# Nanobody mutations against a bacterial four helix bundle protein

The target was a four helix bundle protein from bacteria.

Target sequence: METVKSYRDLKVWQRAMDLAVAAYELTRGFPRDEQFGLTSQIRRATVSTAANIAEGYGRSTKGAYLSFLRIAQGSLKEVETHLILATRVSVCTETATKPLLEETDELGRMLRALIVRLEQHVDR

Starting nanobody, numbered sequentially along the chain: QVQLVESGGGLVQAGGSLRLSCAASGRTFSGYTMAWFRQAPGKEREFVAAVNAEGNTNYADSVKGRFTISRDNAKNTVFLQMNSLKPEDTAVYYCAASILFYPSTSPSRYQYWGQGTQVTVSS

The two are predicted to dock like this:
């Protein structure tokens, strides 16, 4: 039996999904020549962040869960990098990226806190 | 530390007006979608109005024509002008903010919330 509410009840997953939606909204306004550039890269990285949180939650061992959470952290750093670059190359404005960058920071803090808690709870 | 603080609530007679303010601090919210929700005793939190970063608005049917949402980005503040108040408008009113562009009616789409201000409309 699959519990529809397990990883979907995680605030970190919910926030990661919101970040992905916001990234789709933002990149919809990007120039066509970014279709396979920044548009694709930002969307992929935000989706990967949420997907790895969900994948890790479904694993049976703490080590596997931690591994996927660390992959999600890496994807989140990719999101940050691409958003900063999008502003620097004038594909979008700083005002448009600022909420997403702030959410990326908040998600990073949430992921780090979750990882720390998991590392402190040793299986007996 | 991010904070949203509502003010301007109170007791008002039916047919009267109130203006709610939501002061935001800890970051600039000019790029966010800002919204008002309300919750009456024994009821679920319900959507009132939202305005996105470009000024696009969405209103609940029950308040259209009576309430106006606006924002002053220089003051990092969002407002709800409430006219022609009715007893059924009695509720705690909450300010909320979302990273999403679409002015959603769903509370789950908002990442930041204030603590609320009481509005009581006497008949």
């Amino acid at each position: 039996m699959e519990t529809v509410k397990s990883y979907r009840d995680l605030k970190v997953w919910q926030r990661a999904m919101d970040l992905a939606v916001a990234a789709y909204e933002l990149t919809r306004g990007f120039p066509r020549d970014e279709q396979f550039g920044l548009t694709s890269q930002i969307r992929r990285a935000t989706v990967s962040t949420a997907a790895n949180i969900a994948e890790g939650y479904g694993r049976s061992t703490k080590g596997a869960y931690l591994s996927f959470l660390r992959i999600a952290q890496g994807s989140l750093k990719e999101v940050e990098t691409h958003l900063i670059l999008a502003t620097r190359v004038s594909v979008c404005t700083e005002t448009a990226t600022k909420p997403l960058l702030e959410e990326t920071d908040e998600l990073g803090r949430m992921l780090r806190a979750l990882i720390v808690r998991l590392e402190q709870h040793v299986d007996r | 530390q991010v904070q949203l603080v509502e003010s301007g609530g109170g007791l008002v007679q039916a047919g009267g007006s109130l203006r709610l303010s939501c002061a935001a601090s800890g970051r600039t919210f000019s790029g966010y979608t800002m919204a008002w929700f309300r919750q009456a005793p024994g009821k679920e939190r319900e959507f009132v109005a939202a305005v996105n970063a470009e000024g696009n608005t969405n209103y609940a049917d029950s308040v259209k024509g009576r309430f106006t949402i606006s924002r002053d980005n220089a003051k990092n503040t969002v407002f709800l002008q409430m006219n022609s108040l009715k007893p059924e408008d009695t509720a705690v009113y909450y300010c909320a903010a979302s990273i999403l562009f679409y002015p959603s009616t769903s509370p789950s789409r908002y990442q930041y919330w204030g603590q609320g201000t009481q509005v009581t409309v006497s008949s």

All structures and binding outcomes described here were predicted by computation, and none was measured in an experiment.

## CDR3 and CDR1 against the target helices

Trial 1 mutated binder Arg109 to Tyr, at a CDR3 position that formed a salt bridge with target Asp18. This was predicted to weaken binding greatly, so the starting design remained the current lead. The variant could not be placed reliably on the target, possibly because a neutral ring could not replace the charge pairing.

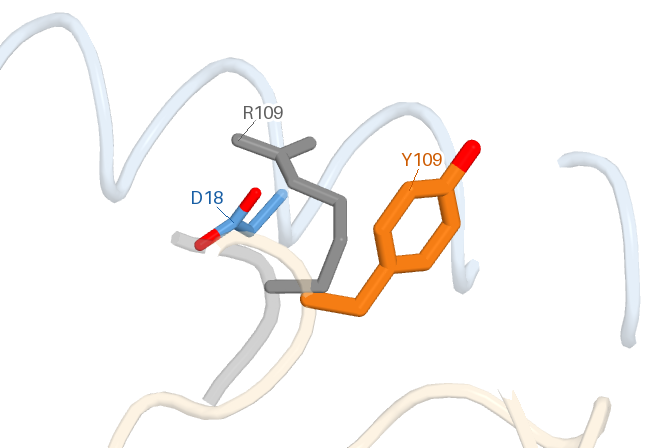
Binder Arg109 to Tyr beside target Asp18, with the old side chain in gray, the new one in orange and the target residue in blue. In every panel, a dashed line is a polar contact in that particular model; only those that persist from model to model count as bonds in the text.

Trial 2 changed Ser30 to Gln in the binder's CDR1, where the serine only grazed target Thr95. The modelled interaction got weaker, and the mutation was dropped. Glutamine rested more fully against Thr95, so the contacts did not explain the loss.

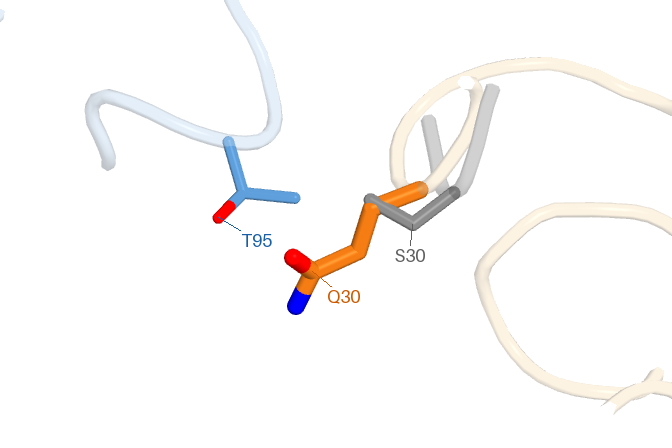
Binder Ser30 to Gln, shown with target Thr95.

In trial 3, the mutation was Phe101 to Lys in CDR3. The phenylalanine lay against target Glu25 and made a backbone hydrogen bond to it. The change was expected to hurt and was not kept. No dependable pose emerged, which suggested that a nonpolar side chain served better here than a charge complementary to the glutamate.

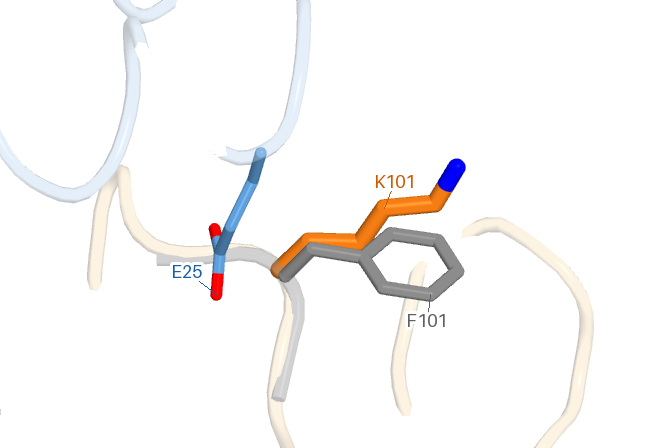
Binder Phe101 to Lys near target Glu25, with the variant laid onto the earlier design's pose.

Trial 4 took binder Ile99 to Met. The isoleucine was nestled among target Asp18, Ala22, Pro99 and Glu103. Predicted binding weakened sharply, and Ile99 stayed. The variant's placement was uncertain; a long, flexible methionine may have fitted this site less well than the compact, branched isoleucine.

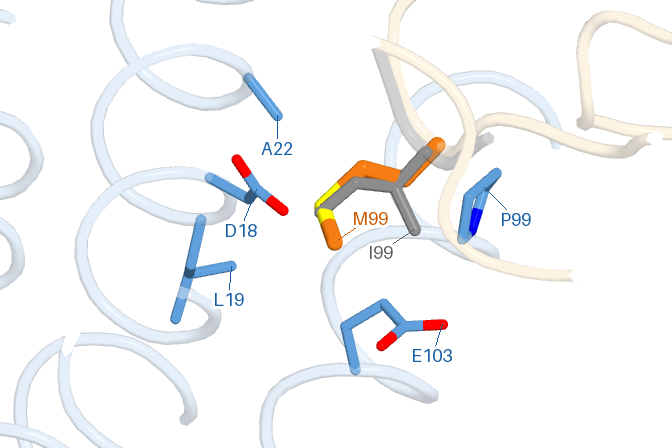
Binder Ile99 to Met among target Asp18, Leu19, Ala22, Pro99 and Glu103.

Trial 5 changed Tyr32 to Phe in CDR1, where the tyrosine leaned on target Pro99 and hydrogen bonded to target Glu102. The modelled interaction became far weaker, leaving the current lead in place. There was no convincing bound arrangement. Since only a hydroxyl had been removed, its bond to Glu102 was probably important.

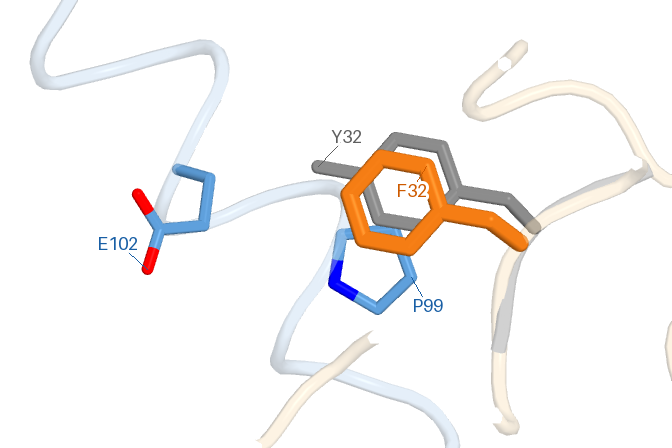
Binder Tyr32 to Phe, with target Pro99 and Glu102.

Trial 6 mutated binder Arg27 to Asn. This CDR1 arginine lay along target Glu102 and formed a salt bridge with it, but also sat near the like charge of the target's own Arg109. Predicted binding was about unchanged, and the current lead kept its arginine. Asn27 made no lasting contact, and the nanobody adopted a different pose, so the value of the salt bridge in the original pose remained unclear.

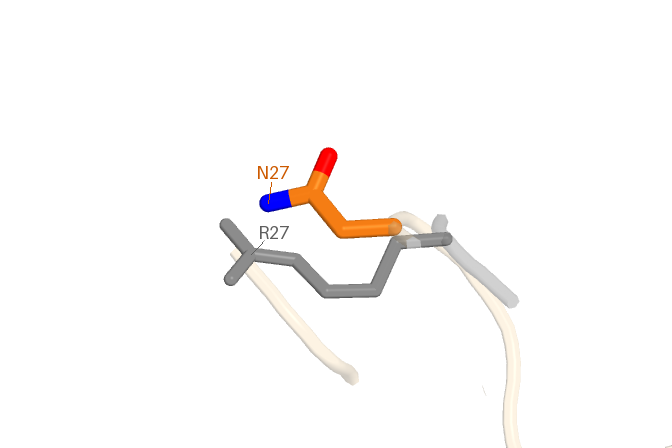
Binder Arg27 to Asn, with the old binder laid onto the new pose and no target residue close enough to draw.

Trial 7 changed the same binder residue, Arg27, to Tyr, again replacing the partner of target Glu102. This was expected to hurt badly and was discarded. The variant had no well-defined pose. Loss of charge alone seemed an unlikely cause, since asparagine had been tolerated; the bulky ring may have been hard to accommodate.

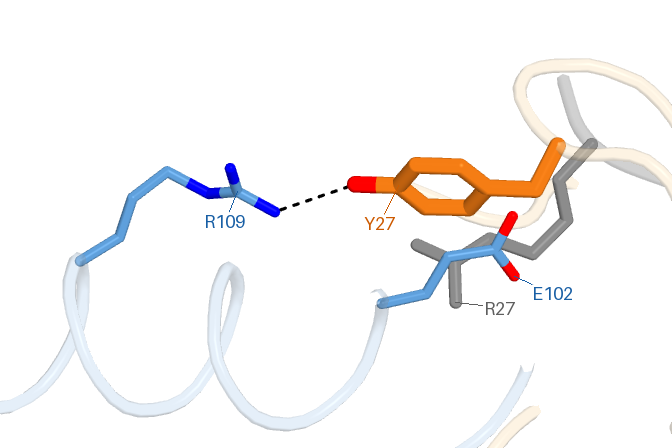
Binder Arg27 to Tyr, with target Glu102 and target Arg109.

## The CDR3 backbone at target Glu25

Trial 8 changed binder Tyr102 to Arg, at a position whose contact was a backbone hydrogen bond to target Glu25. The mutation was predicted to strengthen binding, and the variant became the current lead. Arg102 kept the backbone bond and came near the like charge of target Arg28. These contacts did not account for the gain, although a general attraction to this largely acidic site may have contributed.

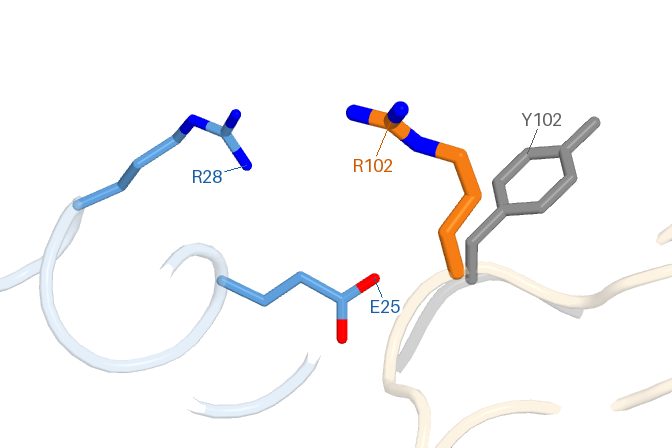
Binder Tyr102 to Arg, with target Glu25 and Arg28.

Building on that design, trial 9 mutated binder Phe101 to Leu. The phenylalanine both touched target Glu25 and held it through a backbone hydrogen bond. The modelled interaction got stronger, and Leu101 joined Arg102 in the current lead. Leucine preserved both contacts, so perhaps a smaller side chain that was still nonpolar settled more easily against the glutamate.

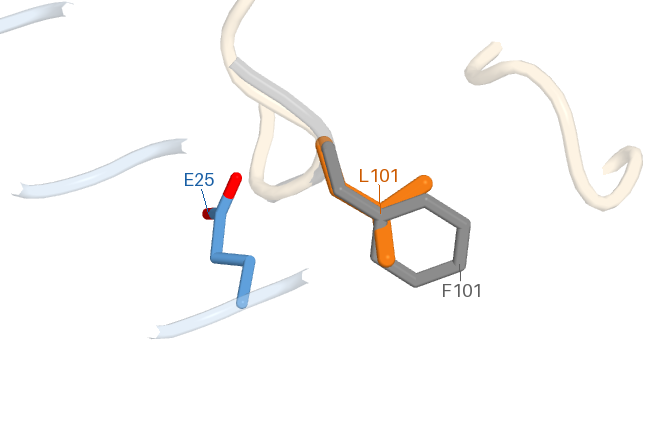
Binder Phe101 to Leu beside target Glu25.

## The patches around target Asp18 and Pro99

Trial 10 combined two CDR3 mutations, Leu100 to Thr and Tyr112 to Arg. The leucine covered target Asp18, Val21 and Ala22, while the tyrosine just brushed target Arg15. Together they were predicted to weaken binding severely, and neither was kept.

Thr100 reached Val21 and Ala22 but not Asp18, and Arg112 put a positive charge near Arg15. Binder Thr28 gained a contact with target Lys98, while binder Arg102 lost its backbone bond to target Glu25. Reduced packing, charge repulsion or both could have been responsible.

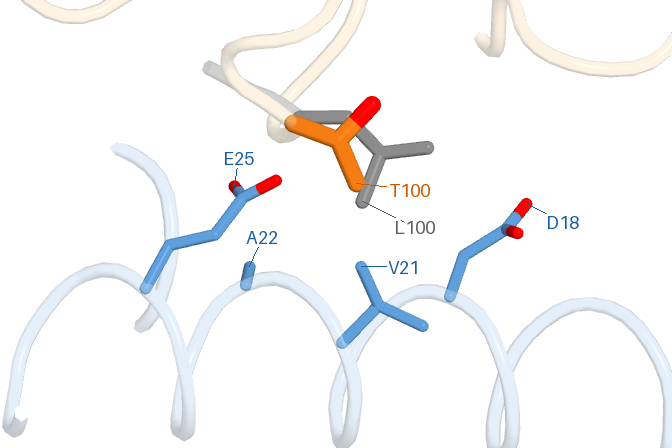
Binder Leu100 to Thr, with target Asp18, Val21, Ala22 and Glu25.

Trial 11 changed binder Arg109 to Leu. In the current lead, the arginine pressed against target Asp18 as well as forming a salt bridge with it. The modelled interaction got much weaker, so the arginine stayed.

Leu109 hardly reached Asp18. Binder Leu100 also lost touch with that residue and picked up target Glu25, and binder Tyr112 gained a hydrogen bond to target Arg15. Taken with the tyrosine result in trial 1, this pointed to a need for positive charge opposite Asp18.

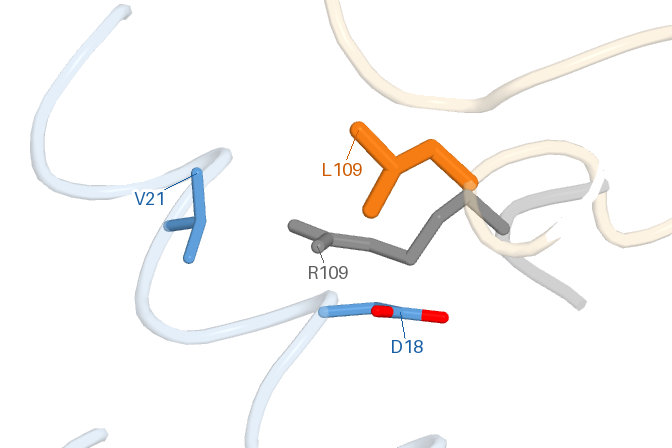
Binder Arg109 to Leu, with target Asp18 and Val21.

Trial 12 mutated binder Tyr32 to Arg, replacing the ring on target Pro99 and the hydrogen bond to target Glu102. It was expected to hurt considerably and was set aside. No trustworthy pose was found. Although arginine can pair with glutamate, this site seemed to favor a ring and a hydroxyl together, which neither arginine nor phenylalanine supplied.

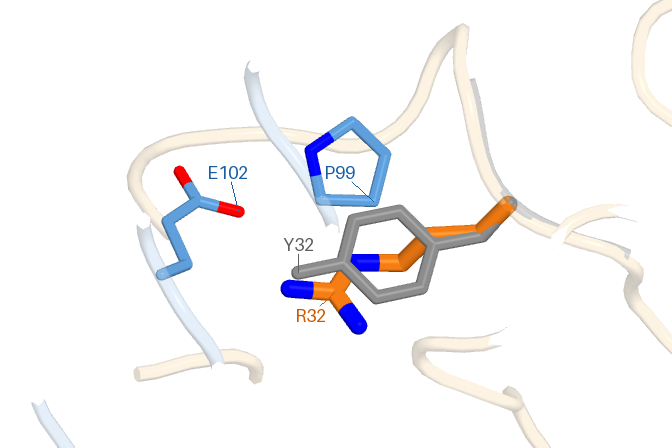
Binder Tyr32 to Arg near target Pro99 and Glu102, with the variant laid onto the earlier design's pose.

Trial 13 paired Arg109 to Lys with Gln111 to Tyr in CDR3. The arginine touched target Asp18 and formed a salt bridge with it; the glutamine lay against target Arg15 and hydrogen bonded to Asp18. The pair was predicted to strengthen binding, and both mutations entered the current lead.

Lys109 retained the salt bridge without the packing. Tyr111 maintained a hydrogen bond to Asp18 and spread across target Arg15, Asp18 and Glu103, while binder Ile99 gave up its contact with Asp18. The ring's broader coverage was a plausible source of the gain, but this trial could not separate the two mutations.

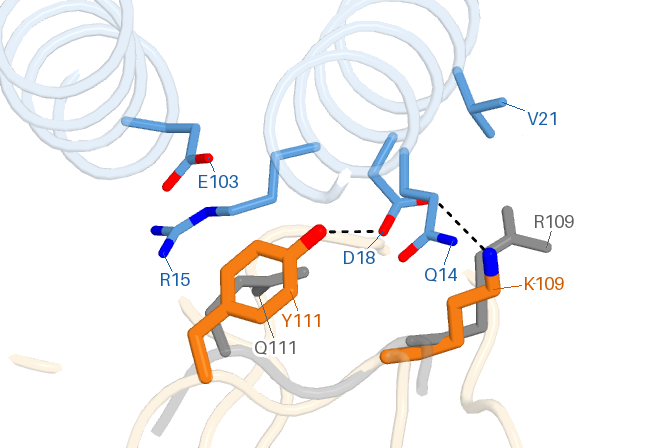
Binder Gln111 to Tyr and Arg109 to Lys, with target Gln14, Arg15, Asp18, Val21 and Glu103.

## The nonpolar stretch of CDR3

Trial 14 took binder Leu101 to Trp. The leucine rested on target Glu25 and made a backbone hydrogen bond to it. The modelled interaction got weaker, and leucine was retained. Tryptophan made the same contacts, which left the loss unexplained, though the series at this position fitted a preference for a nonpolar side chain of moderate size.

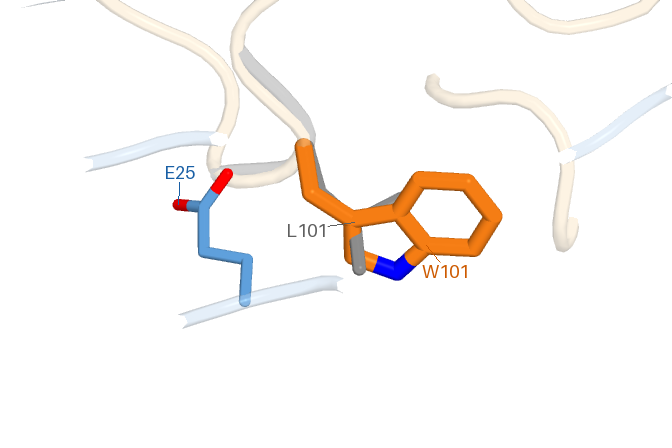
Binder Leu101 to Trp beside target Glu25.

In trial 15, the binder mutations were Ile99 to Arg and Leu101 to Tyr. The isoleucine contacted target Ala22, Pro99 and Glu103, and the leucine engaged target Glu25. The combination was expected to hurt greatly and was not carried forward. Its position on the target could not be established. A long, charged residue may have disrupted the packing at 99, and rings had already fared worse than leucine at 101, so either could have contributed.

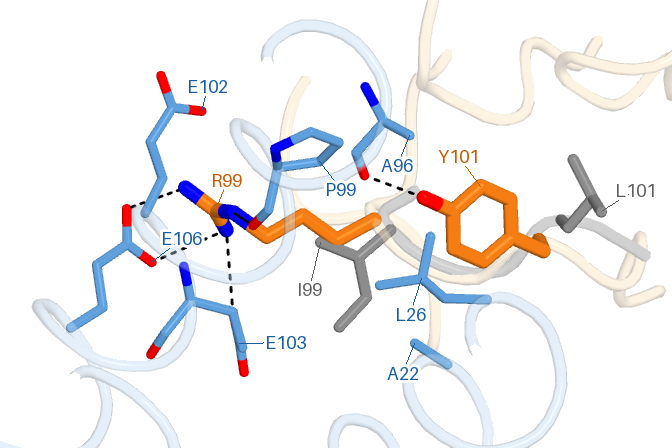
Binder Ile99 to Arg and Leu101 to Tyr, with target residues including Ala22, Pro99, Glu102 and Glu103.

Trial 16 changed binder Leu100 to Phe, over target Asp18, Val21 and Ala22. Binding was predicted to weaken markedly, and the current lead stood. The ring touched the same residues, but binder Arg102 lost its backbone bond to target Glu25, as it had in the variant carrying Thr100. Leucine's size and shape may have held the loop where that bond could form.

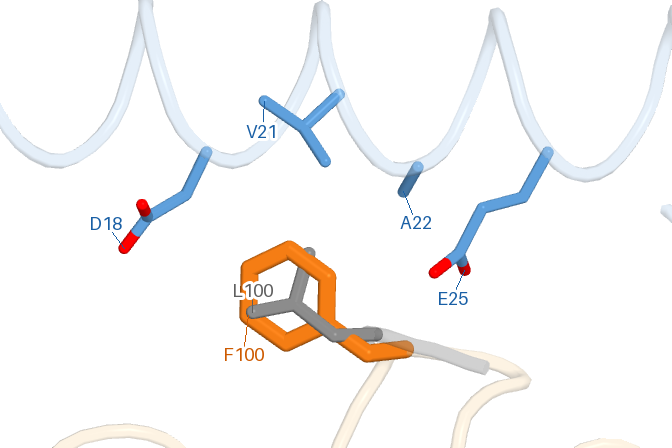
Binder Leu100 to Phe, with target Asp18, Val21, Ala22 and Glu25.

## CDR3 beside target Arg15

Trial 17 combined Tyr111 to Gln with Tyr112 to Phe in the binder. Tyr111 lay across target Arg15, Asp18 and Glu103 and hydrogen bonded to Asp18, whereas Tyr112 had no consistent partner on the target. The modelled interaction got far weaker, and both tyrosines stayed.

Gln111 kept only the Arg15 contact and the hydrogen bond, and Phe112 likewise found no regular partner. Binder Ile99 regained its contact with Asp18, but binder Lys109 lost its salt bridge. The ring at 111 may have helped to organize that charge pair, although an effect of Phe112 could not be excluded.

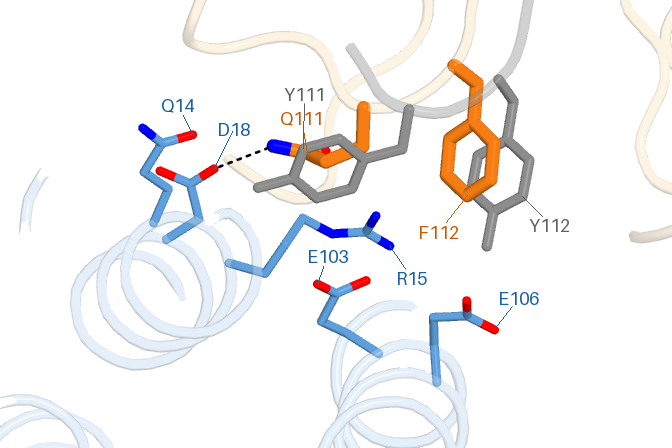
Binder Tyr111 to Gln and Tyr112 to Phe, with target Gln14, Arg15, Asp18, Glu103 and Glu106.

Trial 18 mutated binder Tyr111 to Phe, removing the hydroxyl from a residue that bonded to target Asp18 and also touched Arg15 and Glu103. This was predicted to weaken binding greatly and was rejected. Phenylalanine covered the same target residues but lacked the hydrogen bond, implying that the ring alone was not enough.

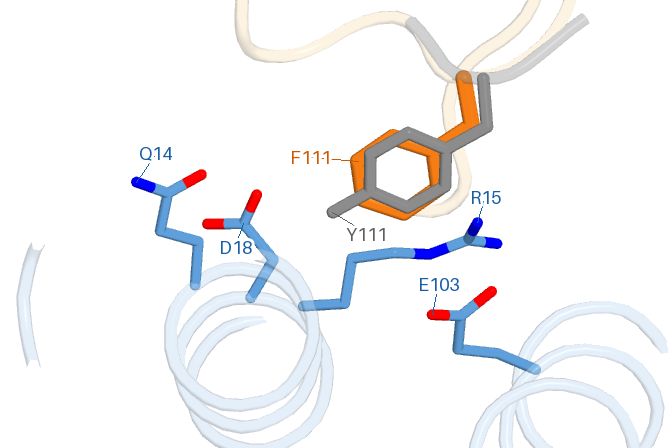
Binder Tyr111 to Phe, with target Gln14, Arg15, Asp18 and Glu103.

## The whole interface

The best design came from trial 13 and carried Phe101 to Leu, Tyr102 to Arg, Arg109 to Lys and Gln111 to Tyr. It was predicted to bind far more strongly than the starting nanobody, and its interface was modelled with confidence.

Final sequence: QVQLVESGGGLVQAGGSLRLSCAASGRTFSGYTMAWFRQAPGKEREFVAAVNAEGNTNYADSVKGRFTISRDNAKNTVFLQMNSLKPEDTAVYYCAASILLRPSTSPSKYYYWGQGTQVTVSS

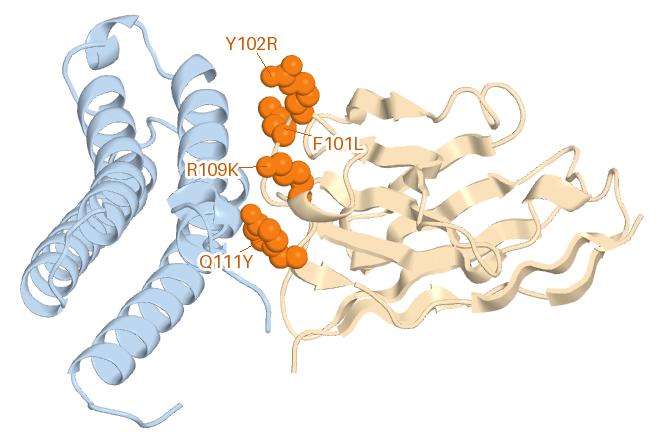
The whole final complex, with the target in pale blue, the binder in pale orange and the side chains that differ from the start as orange spheres.

The predictions favored a binder that met the acidic residues of this helical surface with well-placed polar groups and closely fitted nonpolar side chains. Target Asp18 was best served by a positive residue at binder position 109 and a hydrogen bond donor at 111, with lysine and tyrosine the best pairing tried. In CDR1, Tyr32 supplied a ring for target Pro99 and a hydroxyl for target Glu102. Binder Arg27 also paired with Glu102, although asparagine did about as well in another pose.

Along CDR3, the predictions favored Ile99 between target Ala22, Pro99 and Glu103, Leu100 over target Asp18, Val21 and Ala22, and Leu101 against target Glu25. Binder positions 101 and 102 held Glu25 through backbone hydrogen bonds, with arginine preferred to tyrosine at 102.

On the binder, the predictions argued against removing the hydroxyl at 32 or 111, neutralizing 109, reshaping 99 or 100, enlarging 101, or introducing tyrosine at 27 or glutamine at 30. Nor was a nearby target glutamate sufficient reason to add positive charge: lysine at 101 and arginine at 32 each replaced a packing side chain, and both were expected to hurt.